# A helical minibinder at a tyrosine patch on an AAA domain

A tyrosine stands on one helix of the target, a eukaryotic ATPase dynein-related AAA domain-containing protein, with glutamine, lysine and leucine close by. The structures and outcomes that follow come from computation, and although plausible, they have not been measured.

The target, possibly one domain of a larger protein, reads: MLASDEDLLQWMAQKAYLGQDMFLIGDPGPHLRNAALRFAAQTGRETEYIGITRDTTEADLKQRREISNGQLVFHNAPAVEAALKGRLLILEGVQKAERNILPLLNNLLENREMTLEDGSFLMAPGREEEIRSSGGRQLLPVSRKFLAIAIGLPVPTYPGIALDPPLRSRFAARRVEGDTGTRFPGGWRWTNFPIGYA

The 90-residue starting binder reads: SDLEEKYARMSLEELRAELREIVEFLQRAGEDEAVDEAIEIAREKMRILEVMERNGPSDDPLEKLALEIVIRHLAQLQMFREYIERLRRQ

Modelled complex:
């Protein structure tokens, strides 16, 4: 494992402990997804994955409707499963998210809220009594362990839609590159250290 | 390392005090990009410790990993402080 990979995993663990969703930015390639998966493995977290494309719809993020043996059945999309079960949601290709799904993603990530196709409602933990008293719909609390890692390419260097500044500011953002960093003696690496300090 | 062993025996409050002392030193070290980054790192570790104190004891594997990282980074911050002290000895 490269030294920069260890530093990234430590950074991710700290942000996760603080409950901060993360945004990994970098050049095309599997290294970003692999970093998220390595973090999940090291911390014992189950993962859910969504690859976002320009054709991604709200149904791909909420629930898929199916008729089985004459009965209407709803199957949770990975984002809903992650929210309910406290899993790590990996959102790859966020720079491809079209305007029709951005509000849904924003509401889930910012507020931990989502209206589901089966009529139920995902909500932030601890709001059950407040919402229950104001409505009759089935309320499903998002797990306190729910965490999202967004993965995207830098725009405009690569084609895509830049995230709005308010949404981007809610992530702990990090550029992920190959290991070319200089380590401070004693195993510490901060890329901003002047070389003359060594 | 010896510093990591030292810090591993400390309480959360003692670790926060060590970090606070390092931040105070770094704030007096003058303006420098590396110094500013170290201060930000130290303050984040203090926030992590504050969360741990507020939550109380836990079996959460993520909490144990976060504490290990706090201790490691505290040791590195102390080494950075000592490095700066050597540079300032004319």
């Amino acid at each position: 494992m490269l030294a920069s990979d260890e530093d990234l995993l430590q950074w991710m663990a700290q942000k996760a402990y603080l409950g901060q969703d993360m945004f990994l930015i970098g050049d095309p390639g599997p290294h970003l997804r692999n970093a998220a998966l390595r973090f999940a493995a090291q911390t014992g977290r189950e993962t859910e994955y969504i690859g976002i494309t320009r054709d991604t719809t709200e149904a791909d993020l909420k629930q898929r409707r199916e008729i089985s043996n004459g009965q209407l059945v709803f199957h949770n999309a990975p984002a809903v499963e992650a929210a309910l079960k406290g899993r790590l949601l990996i959102l790859e290709g966020v720079q491809k998210a079209e305007r029709n799904i951005l509000p849904l993603l924003n509401n889930l990530l910012e507020n931990r809220e989502m209206t589901l196709e089966d009529g139920s409602f995902l909500m932030a933990p601890g709001r059950e009594e407040e919402i229950r008293s104001s409505g009759g719909r089935q309320l499903l609390p998002v797990s306190r362990k729910f965490l999202a890692i967004a993965i995207g390419l830098p725009v405009p260097t690569y084609p895509g839609i830049a995230l709005d500044p308010p949404l981007r500011s809610r992530f702990a953002a990090r550029r992920v590159e190959g290991d070319t960093g200089t380590r401070f003696p004693g195993g510490w690496r901060w890329t901003n250290f002047p070389i003359g300090y060594a | 390392s010896d510093l990591e062993e030292k810090y591993a025996r400390m309480s959360l409050e003692e670790l926060r005090a060590e970090l606070r002392e390092i931040v105070e030193f770094l704030q007096r070290a003058g303006e420098d990009e590396a110094v500013d980054e170290a201060i930000e790192i130290a303050r984040e570790k203090m926030r992590i410790l504050e969360v741990m104190e507020r939550n109380g004891p836990s079996d959460d594997p993520l909490e144990k990993l976060a504490l290990e990282i706090v201790i490691r980074h505290l040791a590195q911050l102390q080494m950075f402080r000592e490095y700066i002290e050597r540079l300032r000895r004319q």

The binder's third and fourth helices meet the target's tyrosine, Y17, and its neighbours, and also reach an aromatic region around the target's W190. Every substitution is in the binder, and each variant is built from and compared with the incumbent, the best design so far.

## E44K

The binder's E44, on helix 3, forms a salt bridge with the target's K15. With lysine in its place, predicted affinity is lower, and the model cannot place the binder reliably. Two positive charges facing each other probably turn attraction into repulsion.

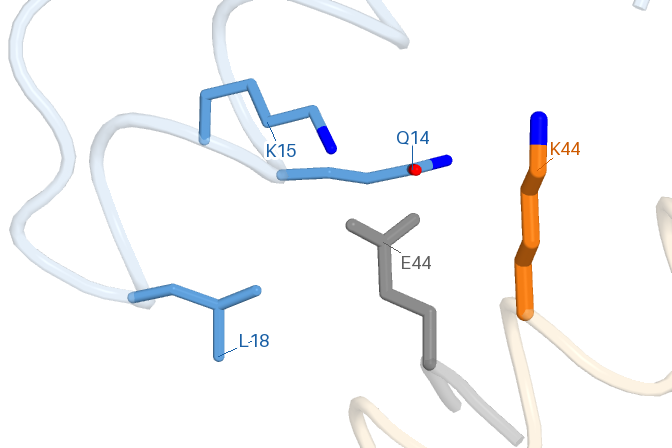
E44K is shown near the target's Q14, K15 and L18, with the old side chain gray, the new one orange and target residues blue. In every panel, a dashed line is a polar contact in that particular model; the text goes by what most predictions agree on, which may be fewer bonds.

## E63Q

On helix 4, E63 rests against the target's Y17. The modelled interaction gets stronger with glutamine, and this variant becomes the incumbent. Q63 keeps the contact and adds a hydrogen bond to the tyrosine. That bond may outweigh small losses elsewhere, which include the binder's E37 contact with the target's W190.

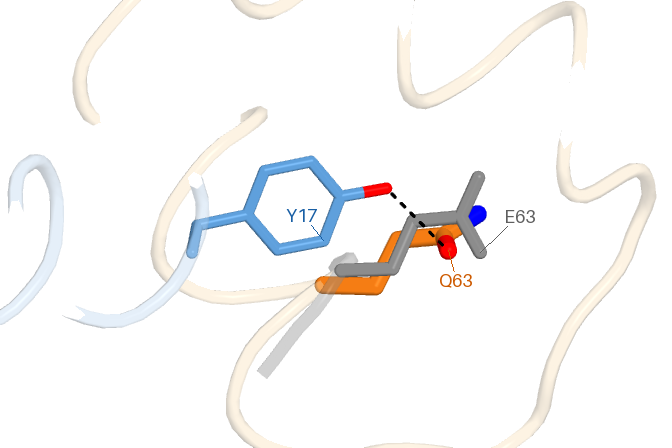
E63Q is shown beside the target's Y17.

## A34G and E44D

On helix 3, A34 grazes the target's F193, while E44 pairs with the target's K15. The variant is predicted to bind much more weakly and has no dependable placement. Aspartate keeps the charge but may fall short of the lysine, and glycine tends to loosen a helix; either could be responsible.

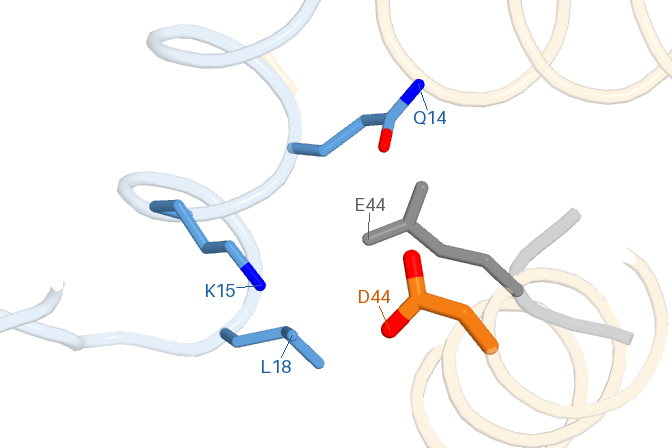
E44D is shown near the target's Q14, K15 and L18.

## Q27E and I69V

Q27, on helix 2, has no lasting target contact, whereas I69, on helix 4, lies against the target's Q10 and Q14. Predicted affinity is higher, and both substitutions are carried forward. E27 stays clear of the target, and V69 keeps both glutamine contacts as the binder shifts. The smaller valine may let the helix settle better, but its effect is not isolated.

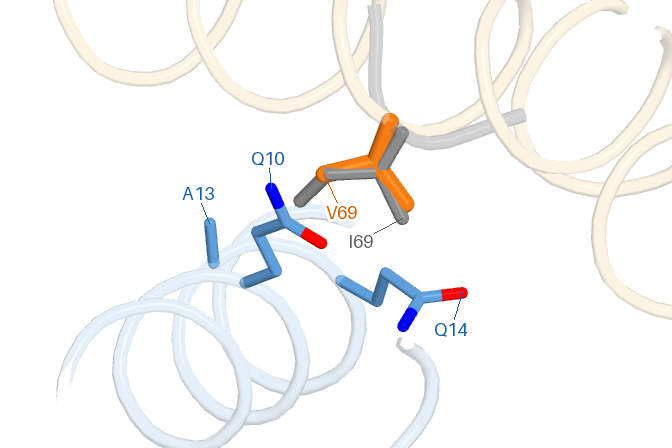
I69V is shown with the target's Q10, A13 and Q14.

## Q76S

Q76, on helix 4, only brushes the target's F193. Serine leaves predicted affinity about the same, so the incumbent stands. S76 lies against the target's W190 and I195, contacts that bring no evident benefit.

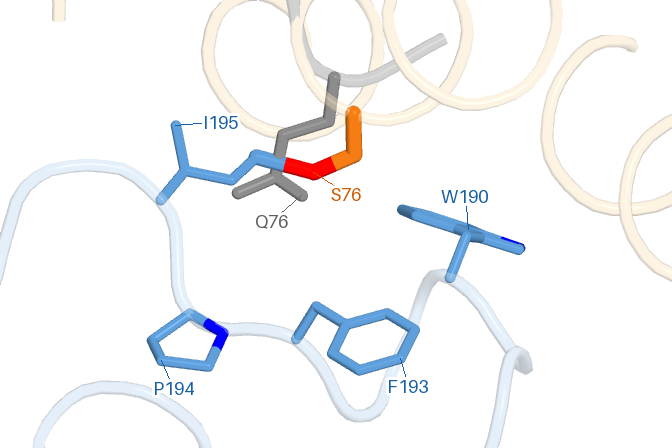
Q76S is shown with the target's W190, F193, P194 and I195.

## I48E and Q63M

I48, on helix 3, nestles among the target's Q14, Y17 and L18, and Q63 hydrogen-bonds to that same tyrosine. The modelled interaction gets far weaker, with no trustworthy arrangement of the complex. Glutamate would bring charge into a largely nonpolar contact, and methionine cannot reproduce the amide's hydrogen bond. Both may contribute.

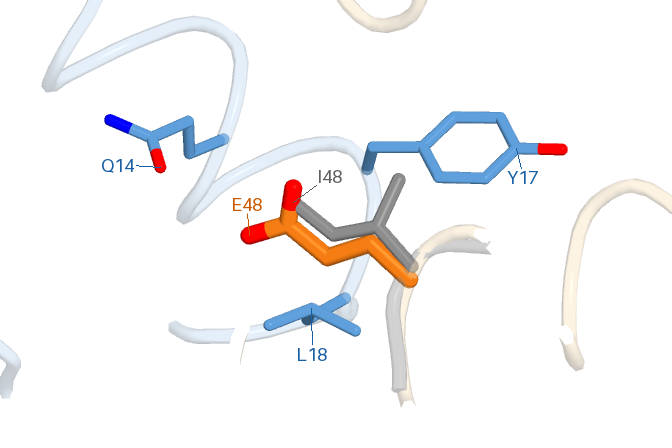
I48E is shown with the target's Q14, Y17 and L18, with the variant laid onto the earlier design's pose.

## I48Y and L62Y

I48 meets the target's Y17 from helix 3, while L62, on helix 4, fits among the target's A13, A16, Y17, F39 and T43. Two tyrosines here are predicted to weaken binding greatly. The binder's position becomes uncertain, plausibly because one or both rings are too bulky for spaces that suit aliphatic side chains.

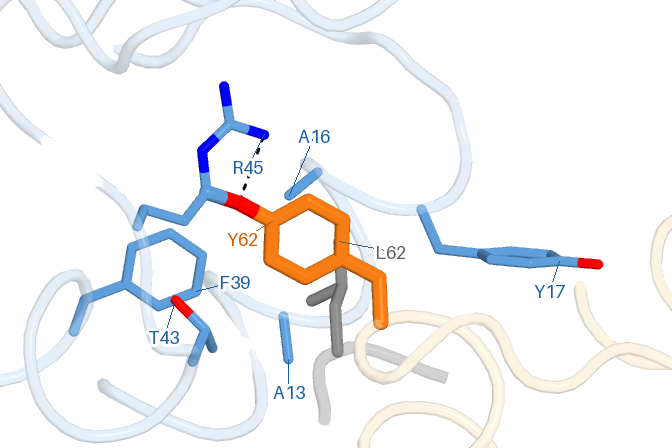
L62Y is shown with the target's A13, A16, Y17, F39, T43 and R45.

## L65M and Y83L

On helix 4, L65 touches the target's A13, while Y83 has by now lost its steady target contacts. This variant is predicted to bind more weakly. M65 still meets the alanine and L83 makes no regular contact, so the interface offers no explanation.

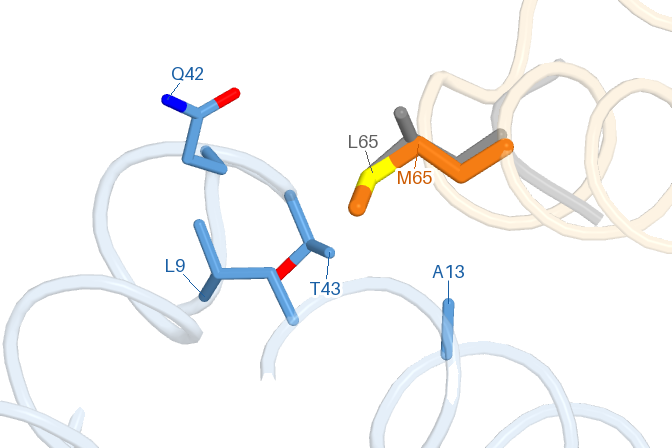
L65M is shown with the target's L9, A13, Q42 and T43.

## K45N

The binder's K45, on helix 3, hydrogen-bonds to the target's Q14. Asparagine is predicted to strengthen binding and is carried forward. N45 preserves the hydrogen bond while the binder shifts. A short, neutral amide may make this bond at less cost than a long, flexible, charged chain.

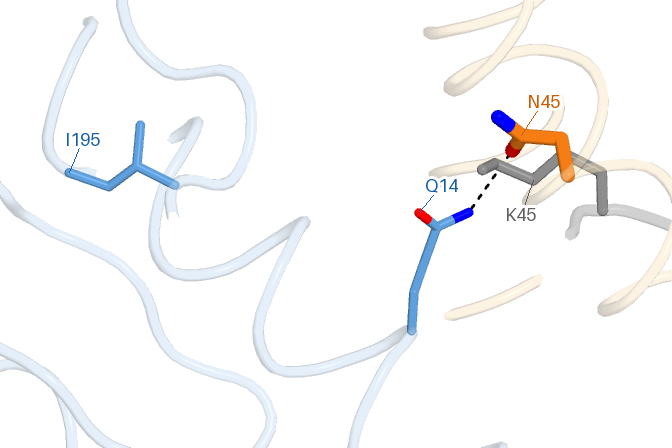
K45N is shown with the target's Q14 and I195.

## E37P and A66P

E37, on helix 3, skims the target's W190, and A66, on helix 4, sits against the target's Y17. With prolines at both positions, predicted affinity is far lower and the model finds no convincing complex. Proline lacks the backbone hydrogen that a helix needs, so either binding helix may be distorted.

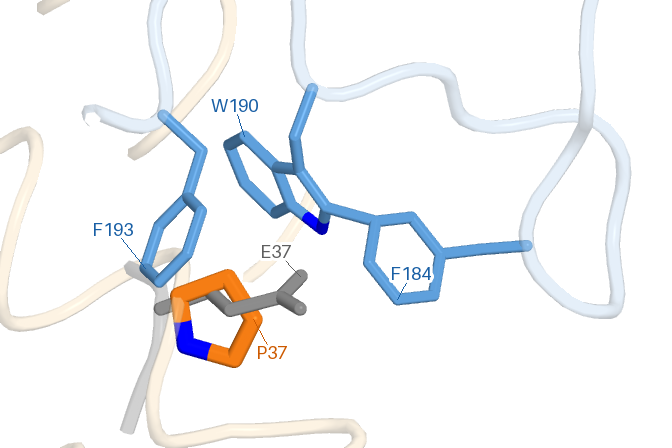
E37P is shown with the target's F184, W190 and F193.

## E40K and P61S

E40, on helix 3, has no persistent target contact, while P61, at the start of helix 4, leans on the target's T43. The modelled interaction gets weaker. K40 remains unengaged, and S61 hydrogen-bonds to the threonine's backbone. That bond may not repay the loss of proline's packing and rigidity, although the charge reversal could also matter.

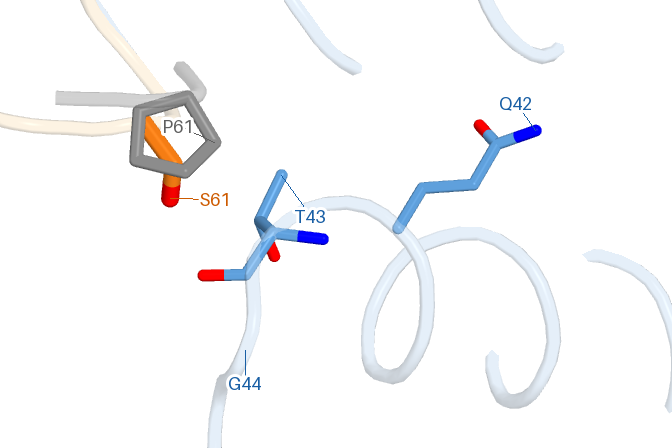
P61S is shown with the target's Q42, T43 and G44.

## Q63D and Q76S

Q63 touches and hydrogen-bonds to the target's Y17, and Q76 now lightly meets the target's W188 and W190. The variant is predicted to bind more tightly and becomes the incumbent. D63 keeps the tyrosine contact without the hydrogen bond, S76 rests on the target's W190, and the binder's D60 gains a salt bridge to the target's K145.

Q76S alone made little difference in an earlier design, which hints at a role for D63 but does not establish it. Position 63 evidently needs neither a neutral side chain nor that hydrogen bond, and the new salt bridge may compensate.

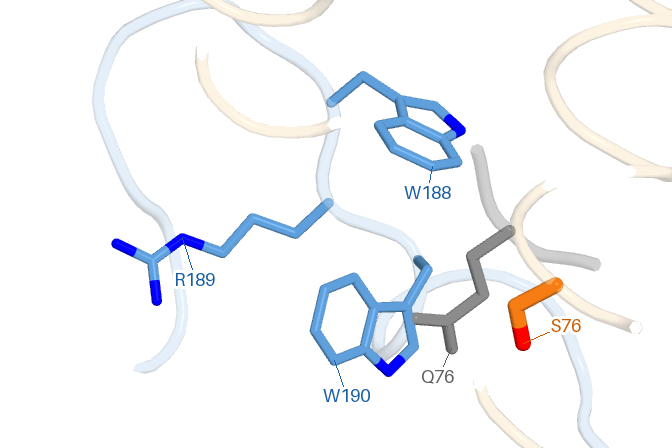
Q76S is shown with the target's W188, R189 and W190.

## I48F

I48 still lies among the target's Q14, Y17 and L18. Phenylalanine is predicted to weaken binding. It touches the same residues, but the binder shifts, and its V51 moves from the target's Y17 to L18. Since the ring is also nonpolar, the likely problem is size and shape.

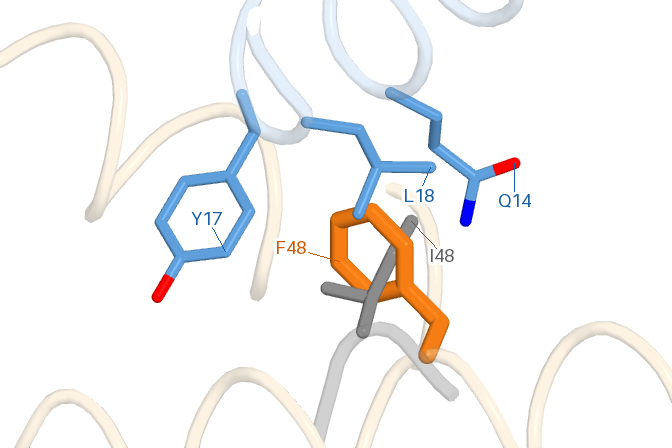
I48F is shown with the target's Q14, Y17 and L18.

## S1D and E33S

Neither S1, at the binder's amino terminus, nor E33, on helix 3, holds a steady target contact. Predicted affinity is essentially unchanged, and the incumbent remains. The new residues also stay out of the interface, which probably explains the indifference.

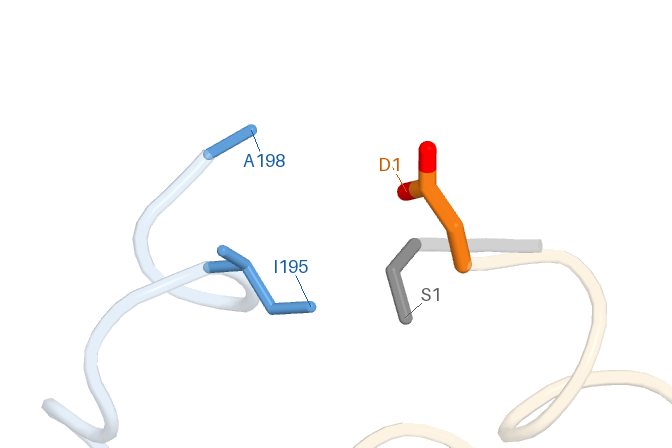
S1D is shown with the target's I195 and A198.

## V69Y and A75V

On helix 4, V69 meets the target's Q10 and Q14, while A75 has no stable target contact. The modelled interaction gets much weaker. Y69 keeps both glutamines, reaches the target's W11 and hydrogen-bonds to its D7, yet the binder shifts. The ring may push the helix from a better position. V75 remains unengaged, but valine suits helices less well than alanine and may share the blame.

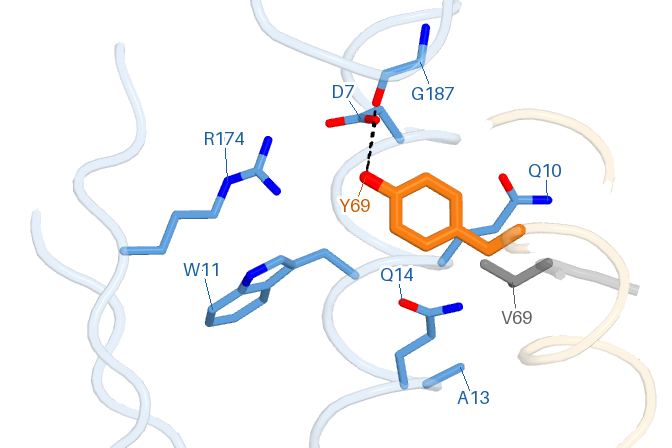
V69Y is shown with the target's D7, Q10, W11, A13, Q14, R174 and G187.

## N45R and Y83L

N45 hydrogen-bonds to the target's Q14, and Y83 makes glancing contact with the target's F193. Together the substitutions are predicted to weaken binding sharply. R45 keeps the hydrogen bond and lies along the glutamine, which also gains a bond to the backbone of the binder's A66; L83 has no steady contact.

These contacts do not explain the loss. A long cation at position 45 may be unfavorable, as K45N suggests, but Y83L appears in both this and an earlier weaker variant and may contribute.

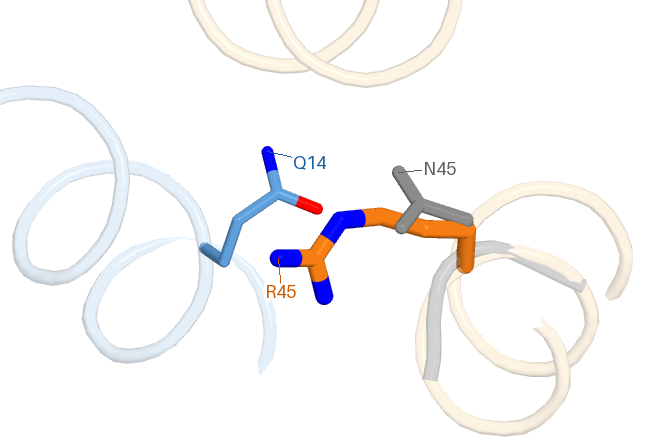
N45R is shown beside the target's Q14.

## The resulting design

The best design overall carries Q27E, K45N, Q63D, I69V and Q76S. It is predicted to bind much more tightly than the starting binder, and its interface is modelled with confidence.

Its sequence is: SDLEEKYARMSLEELRAELREIVEFLERAGEDEAVDEAIEIARENMRILEVMERNGPSDDPLDKLALEVVIRHLASLQMFREYIERLRRQ

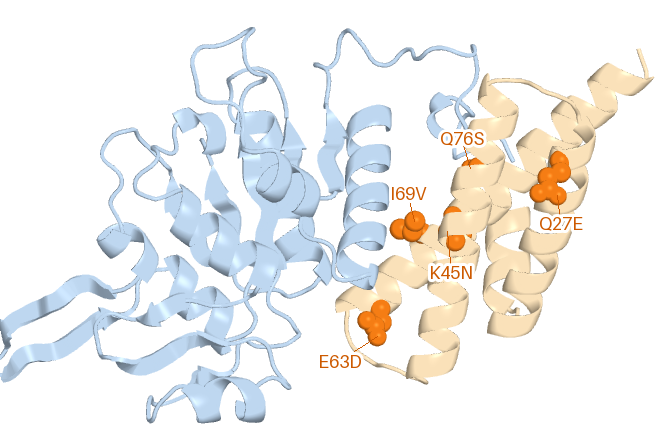
The final complex is shown with the target pale blue, the binder pale orange and side chains that differ from the start as orange spheres.

## What this target wants from a binder

The predictions favor a close fit around the target's Y17, supplied by the binder's I48, V51, M52, L62, D63 and A66, with a hydrogen bond from N55. Isoleucine is preferred to phenylalanine at position 48. Paired substitutions also point, less firmly, to leucine at 62, proline at 61, a short polar residue at 63 and a small aliphatic one at 69.

Around this core, the model favors glutamate at binder position 44 for the target's K15 and a short amide at 45 for the target's Q14. The binder's D60 and R72 form further salt bridges with the target's K145 and E6, while its I41, S76 and F80 cover the target's W190 and W188, although most of these positions go untested.

The predictions argue against positive charge at binder positions 44 and 45 and a ring at 48. With less certainty, they also disfavor charge at 48, rings at 62 and 69, and proline or glycine within the binding helices. At this site, additional contacts do not by themselves raise predicted affinity.